The target is a tail fiber assembly protein from Enterobacterales, and the binder is a nanobody. All structures and binding effects described here were computed, and none was measured.

Target sequence: ELVADAEQKKQSLIDAAMVNISVIQFKLQAGRKLTQEETTRLNVVLDYIDAVTATDTSIAPDVIWPELPEA

Starting nanobody: QVQLVETGGGLVQPGGSLRLSCTASAFKFNFFSMNWVRQAPGKGLEWLSGITAIGGTTYYADSVKGRFTISRDNAKNTLYLQMNSLQPDDTAVYFCAKEPYFTEEFSPVFENFIWGQGTQVTVSS

Predicted structure:
Amino acid sequence: ELVADAEQKKQSLIDAAMVNISVIQFKLQAGRKLTQEETTRLNVVLDYIDAVTATDTSIAPDVIWPELPEA
Amino acid sequence: QVQLVETGGGLVQPGGSLRLSCTASAFKFNFFSMNWVRQAPGKGLEWLSGITAIGGTTYYADSVKGRFTISRDNAKNTLYLQMNSLQPDDTAVYFCAKEPYFTEEFSPVFENFIWGQGTQVTVSS
């Protein structure tokens, strides 16, 4: 179903975004400090995840997805 | 849309206890420091307590230190405030609040917080 397909894509985009920041997450869990560049990137990716999460899939197939800025 | 929903408020007698909960959705809760703030009738906002995302370091205003305990359960996306020894001066609307951005330092800026709707706590005999 088109809405179900859009929901699957939403989760796939979020999962990929989490992989994108996985090294940063491991550093935080280990208690290590982030560089300013890493902190900035984390916030960019977290903002992207919020935007994807907020995307309305009920209007499938006309869904417009946010894009993750390149590093 | 970031959503914070506070529950657990109510009427309690002086000396009583309440446990507030704040359920978070639509953001990655475990990356953000979280705070409790209250507003008594006719008064401004008062910061009460904060807890960091990583490490769970807790901070308290002097007015509640020793009586209130902040905690979080990242698996449930939930922030808690255990309030003991409540007095009439604790009567207020209690808000859960999120920092807008990840930072490693705990340095809350009230003007930038994202707020829930609040839950009323009334301490009266």

The site is mostly helical. The target's Met18, Ile21, Leu28, Leu42, Leu46 and Ile49 offer a hydrophobic surface, accompanied by polar Asn43, acidic Asp47 and Asp50, and a loop spanning Arg32 to Leu34. Numbering is sequential along each chain, with no antibody scheme. Each mutant was compared with its parent, the best design up to that point.

## F27H

F27H, in CDR1, was predicted to diminish binding sharply. Phe27 had only grazed the target's Asp50, yet with histidine the complex could not be modelled reliably. So slight a contact hardly explains the loss; the phenyl ring may instead support the loop's shape.

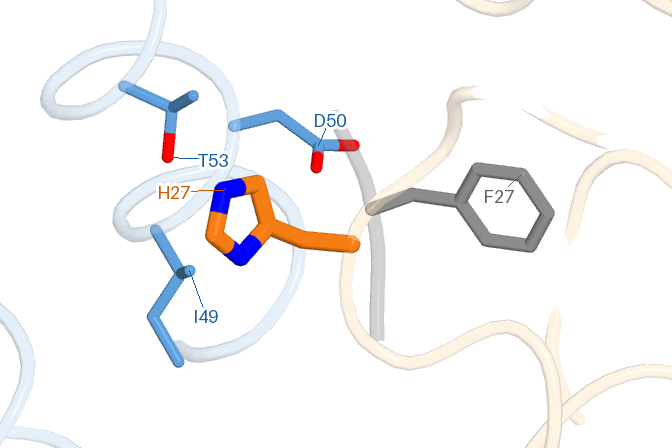
F27H near Ile49, Asp50 and Thr53, with the old side chain gray, the new one orange and target residues blue. Throughout, dashed lines are the polar contacts of just the one model drawn; the text counts only contacts that most of the models share.

## F102L

F102L, in CDR3, came out far behind in the prediction. Phe102 had rested against the target's Leu28, Leu34, Thr39 and Leu42, with its backbone hydrogen-bonded to Asn43. Leucine gave no dependable placement, suggesting that hydrophobicity alone could not replace the broad ring.

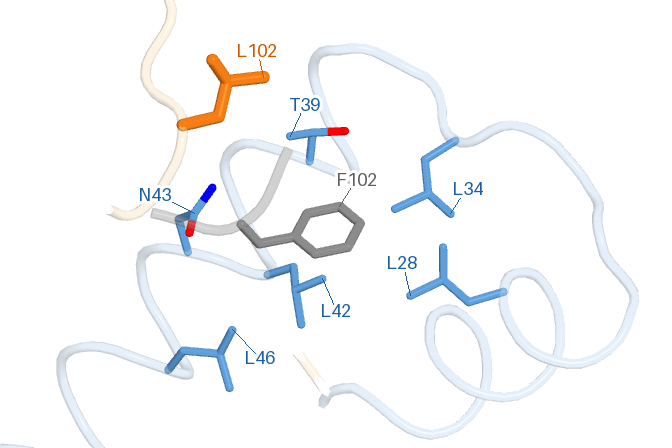
F102L laid onto the parent's pose, with target Leu28, Leu34, Thr39 and Leu42.

## Y101R

Predicted binding was stronger with Y101R, in CDR3. Arginine kept tyrosine's contact with the target's Asn43 and added a salt bridge to Asp47, the likely source of the gain. This mutant became the parent.

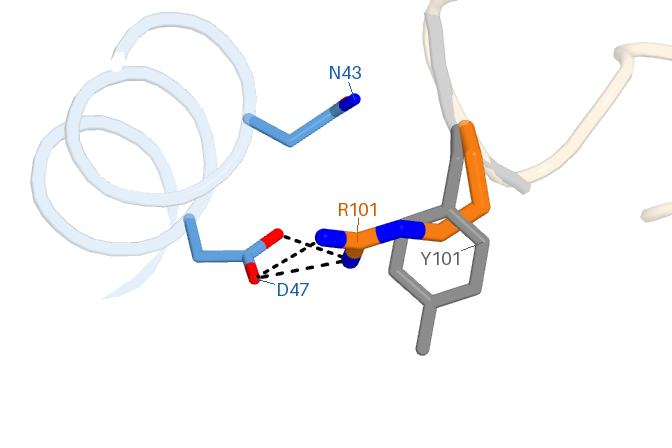
Y101R beside target Asn43 and Asp47.

## G55I

G55I, in CDR2, was predicted to boost binding and was carried forward with Y101R. Glycine had made no lasting contact, whereas isoleucine brushed the target's Leu28 and Gln29. It may have covered a little more surface or restrained a flexible loop.

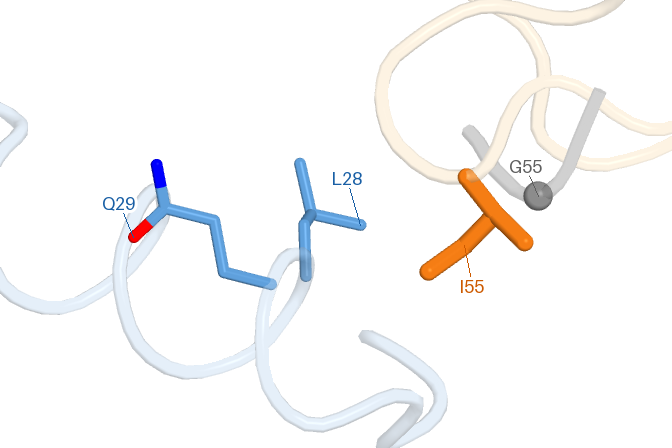
G55I beside target Leu28 and Gln29.

## E104W

The CDR3 mutant E104W was expected to be a weaker binder. Glu104 had lain against the target's Lys33 and Leu34 and hydrogen-bonded to the Leu34 backbone. Tryptophan contacted Leu28, Arg32 and Lys33, but this packing apparently did not repay the lost bond.

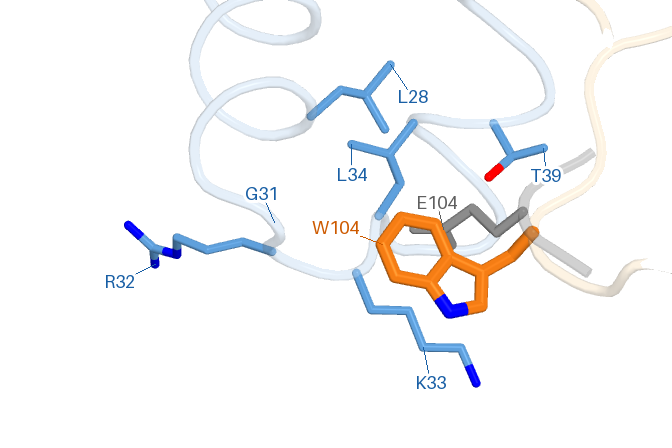
E104W with target Leu28, Arg32, Lys33 and Leu34.

## R101K

R101K left predicted binding about the same. Lysine preserved both the contact with the target's Asn43 and the salt bridge to Asp47, so positive charge seemed to matter more than arginine's particular shape. The parent kept Arg101.

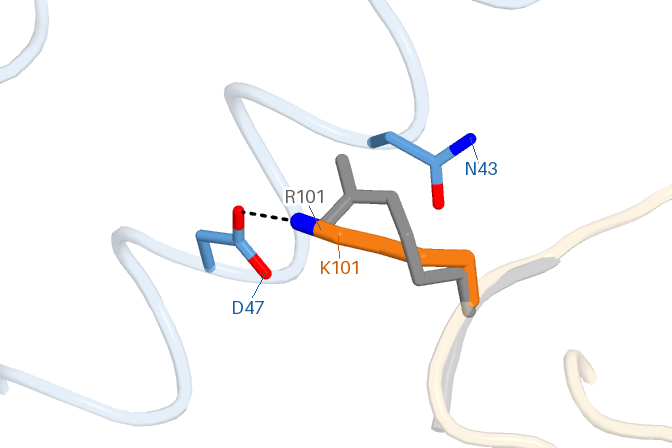
R101K beside target Asn43 and Asp47.

## F32Y

F32Y, in CDR1, was predicted to be tolerated, without gain. Either ring leaned on the target's Leu46, and the added hydroxyl found no evident partner. The binder's Ile55 also settled against the target's Gln29, to no net benefit, and Phe32 stayed.

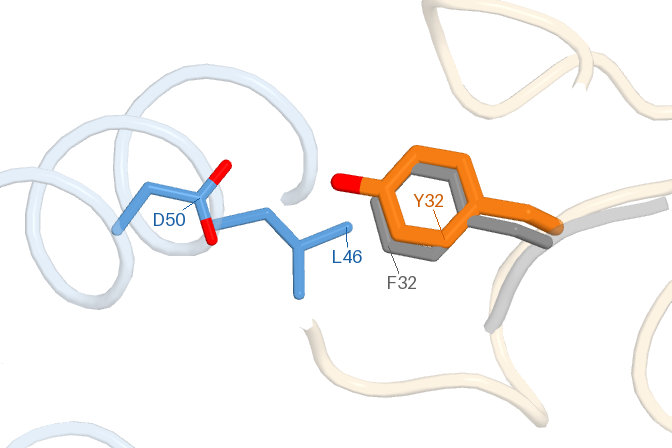
F32Y near target Leu46 and Asp50.

## F27I

With F27I, predicted binding was much weaker. Isoleucine skimmed the target's Asp50 as phenylalanine had, but the binder's Lys28 lost the target's Leu46, even as Ile55 gained contact with target Gln29. Together with F27H, this suggested that Phe27 helps position CDR1.

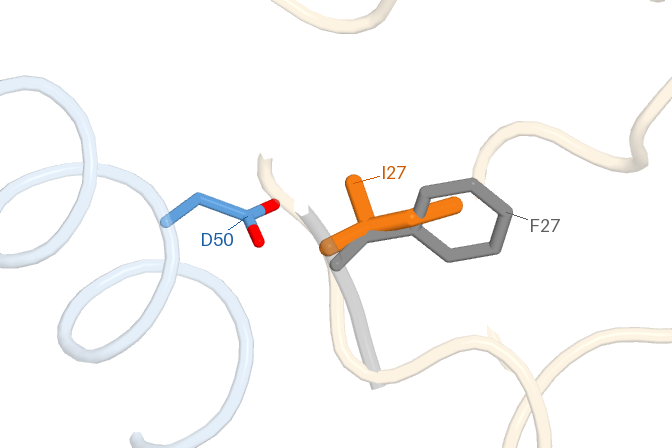
F27I near target Asp50.

## F102A

F102A was predicted to be severely damaging. A methyl group replaced the ring that had spanned the target's Leu28, Leu34, Thr39 and Leu42, and no trustworthy complex emerged. Alanine presumably left most of that patch uncovered.

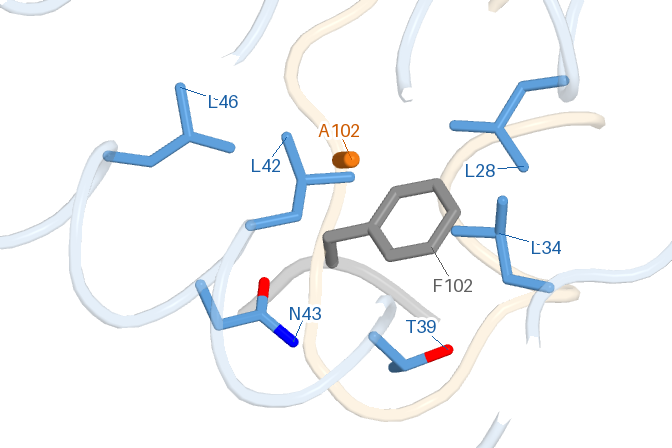
F102A with target Leu28, Leu34, Thr39 and Leu42.

## I54L

I54L, in CDR2, came out behind in the prediction. Ile54 had touched the target's Leu28 and Gln29, while leucine retained only Leu28. The two side chains are the same size, so isoleucine's branching near the backbone probably fitted better.

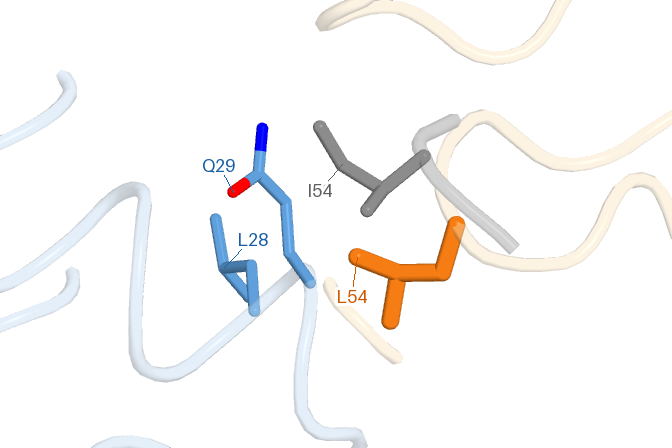
I54L beside target Leu28 and Gln29.

## F102M

The F102M mutant was expected to be a far weaker binder. Methionine held on to the target's Leu28 and Leu42, and its backbone still bonded to Asn43, but the contacts with Leu34 and Thr39 disappeared. A narrow, flexible chain seemed unable to cover the same area as the ring.

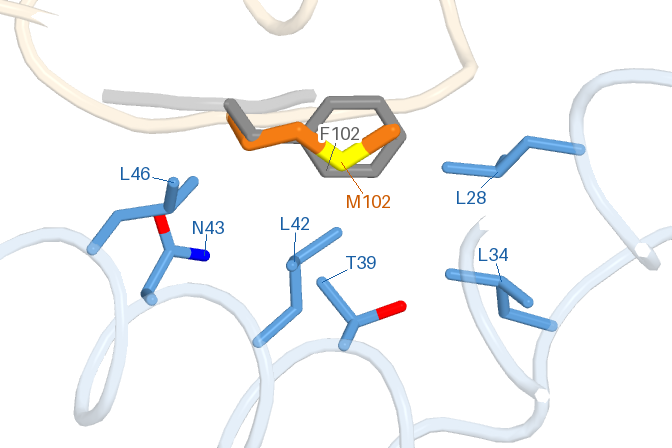
F102M with target Leu28, Leu34, Thr39, Leu42 and Asn43.

## F31T

F31T, in CDR1, was predicted to diminish binding greatly. Phe31 had nestled among the target's Met18, Ile21, Gln25, Leu42 and Leu46. With small, polar threonine the nanobody could not be placed with confidence, consistent with the loss of a hydrophobic anchor.

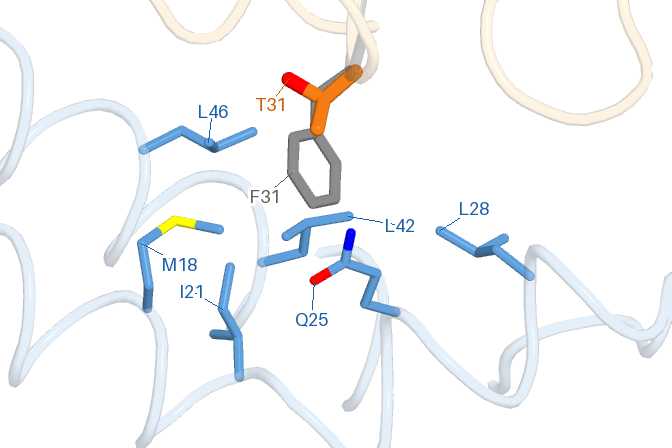
F31T laid onto the parent's pose, with target Met18, Ile21, Gln25, Leu42 and Leu46.

## E104R

Predicted binding was far weaker with E104R. Arginine made no persistent contact, giving up glutamate's packing against the target's Lys33 and Leu34 and its bond to the Leu34 backbone, and the nanobody shifted position. Arginine's side chain cannot accept a hydrogen bond as a carboxylate does, and the target's Arg32 and Lys33 may have repelled it.

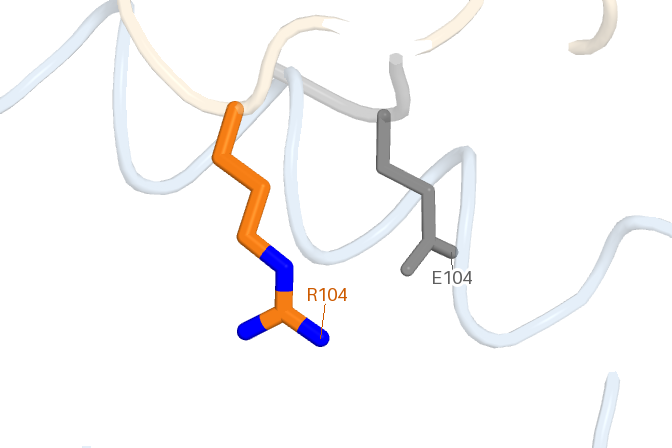
E104R, with the parent laid onto the mutant's pose.

## R101E

R101E fell far behind the parent in the prediction. Arg101 had contacted the target's Asn43 and paired with Asp47, whereas glutamate yielded no convincing binding arrangement. Repulsion between the acids is the likely reason, which fits the results for arginine and lysine.

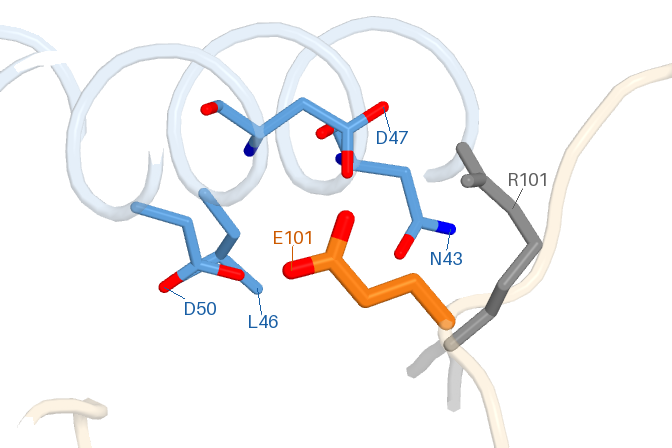
R101E laid onto the parent's pose, with target Asn43, Asp47 and Asp50.

## K28I

K28I, in CDR1, came out level in the prediction and was not kept. Both side chains lay against the target's Met18, Leu46 and Ile49. Lysine was therefore probably contributing through its hydrocarbon stem, with little need for its charge.

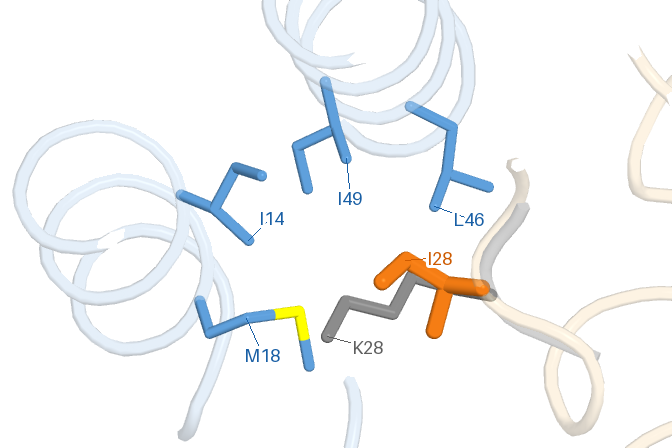
K28I with target Met18, Leu46 and Ile49.

## P100K

P100K, in CDR3, was predicted to be advantageous and joined Y101R+G55I in the parent. Neither proline nor lysine made sustained contact with the target, so the contacts do not explain the gain. Removing proline may have let the loop adjust, or the positive charge may have suited the acidic target from a distance.

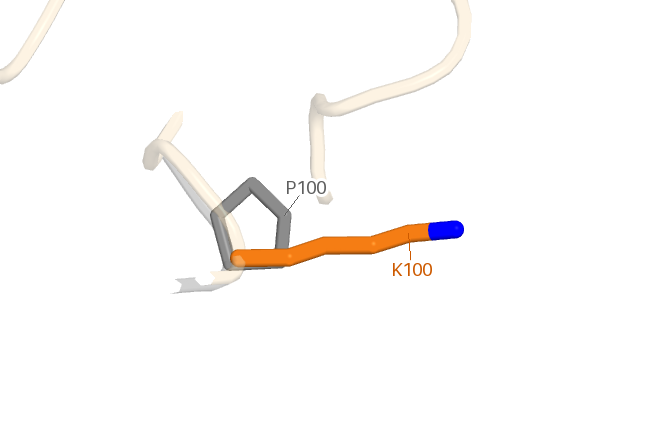
P100K in the nanobody's CDR3.

## F31L

F31L made predicted binding much weaker. Leucine reached the target's Met18 and Leu46 but lost Ile21, Gln25 and Leu42. The binder's Lys28 also came away from target Leu46 and Ile49, so the smaller side chain appeared to unsettle neighbouring packing too.

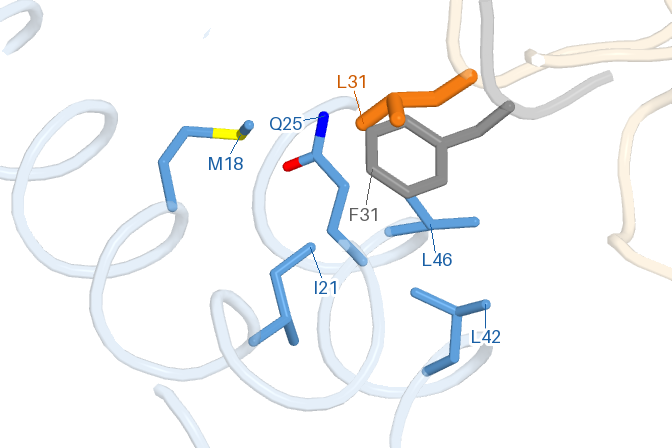
F31L with target Met18, Ile21, Gln25, Leu42 and Leu46.

## I55L

The I55L mutant was expected to bind about as well as its parent. Leucine rested against the target's Gln29, where isoleucine had lightly touched Leu28 and Gln29. Exact branching seemed less important here than at binder position 54, and Ile55 was retained.

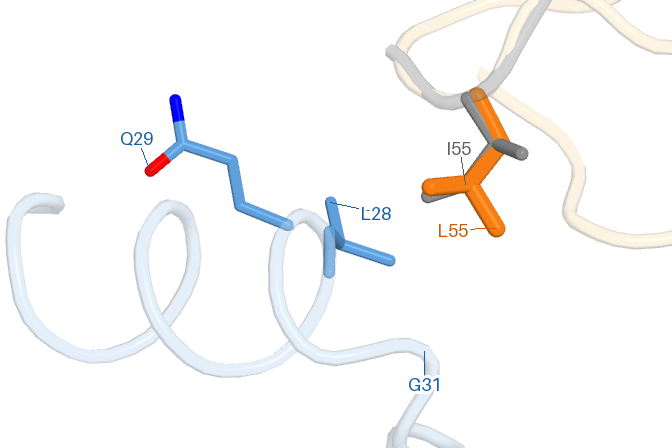
I55L near target Leu28, Gln29 and Gly31.

## K100R

K100R made little difference to predicted binding, so Lys100 remained. Arginine, like lysine, formed no stable contact with the target. Both are positive and lack proline's backbone restraint, leaving either explanation for P100K open.

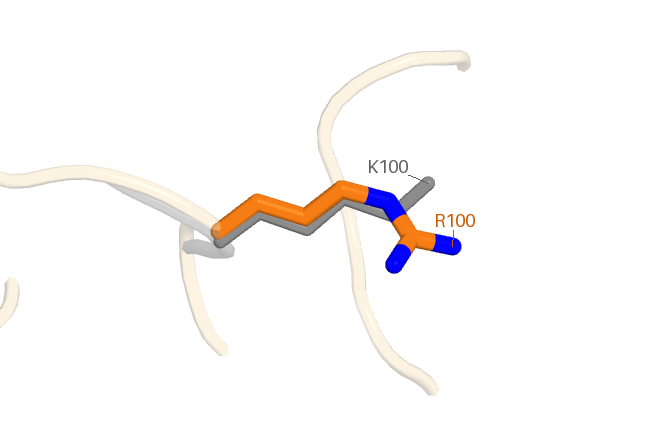
K100R in the nanobody's CDR3.

## The final design

The best design was G55I+P100K+Y101R, which came out far ahead of the starting nanobody in the prediction and had a confidently modelled interface.

Final sequence: QVQLVETGGGLVQPGGSLRLSCTASAFKFNFFSMNWVRQAPGKGLEWLSGITAIIGTTYYADSVKGRFTISRDNAKNTLYLQMNSLQPDDTAVYFCAKEKRFTEEFSPVFENFIWGQGTQVTVSS

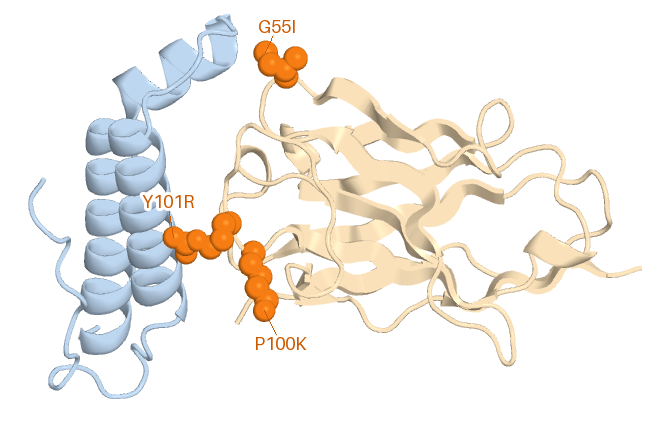
The final complex, with the target pale blue, the binder pale orange and the side chains changed by G55I+P100K+Y101R as orange spheres.

Against this target, the predictions favored phenylalanine at binder positions 31 and 102, covering the hydrophobic surface around the target's Leu42. They also favored a positive side chain at 101, facing target Asp47, and glutamate at 104, bonding to the backbone of target Leu34.

In support, they preferred Phe27, probably for loop shape, and Ile54 over leucine. There was more freedom elsewhere in the binder: lysine or isoleucine at 28, phenylalanine or tyrosine at 32, isoleucine or leucine in place of glycine at 55, and lysine or arginine in place of proline at 100. The changes to avoid, by these predictions, were smaller, nonaromatic side chains at 31 or 102, histidine or isoleucine at 27, tryptophan at 104, and charge reversal at 101 or 104.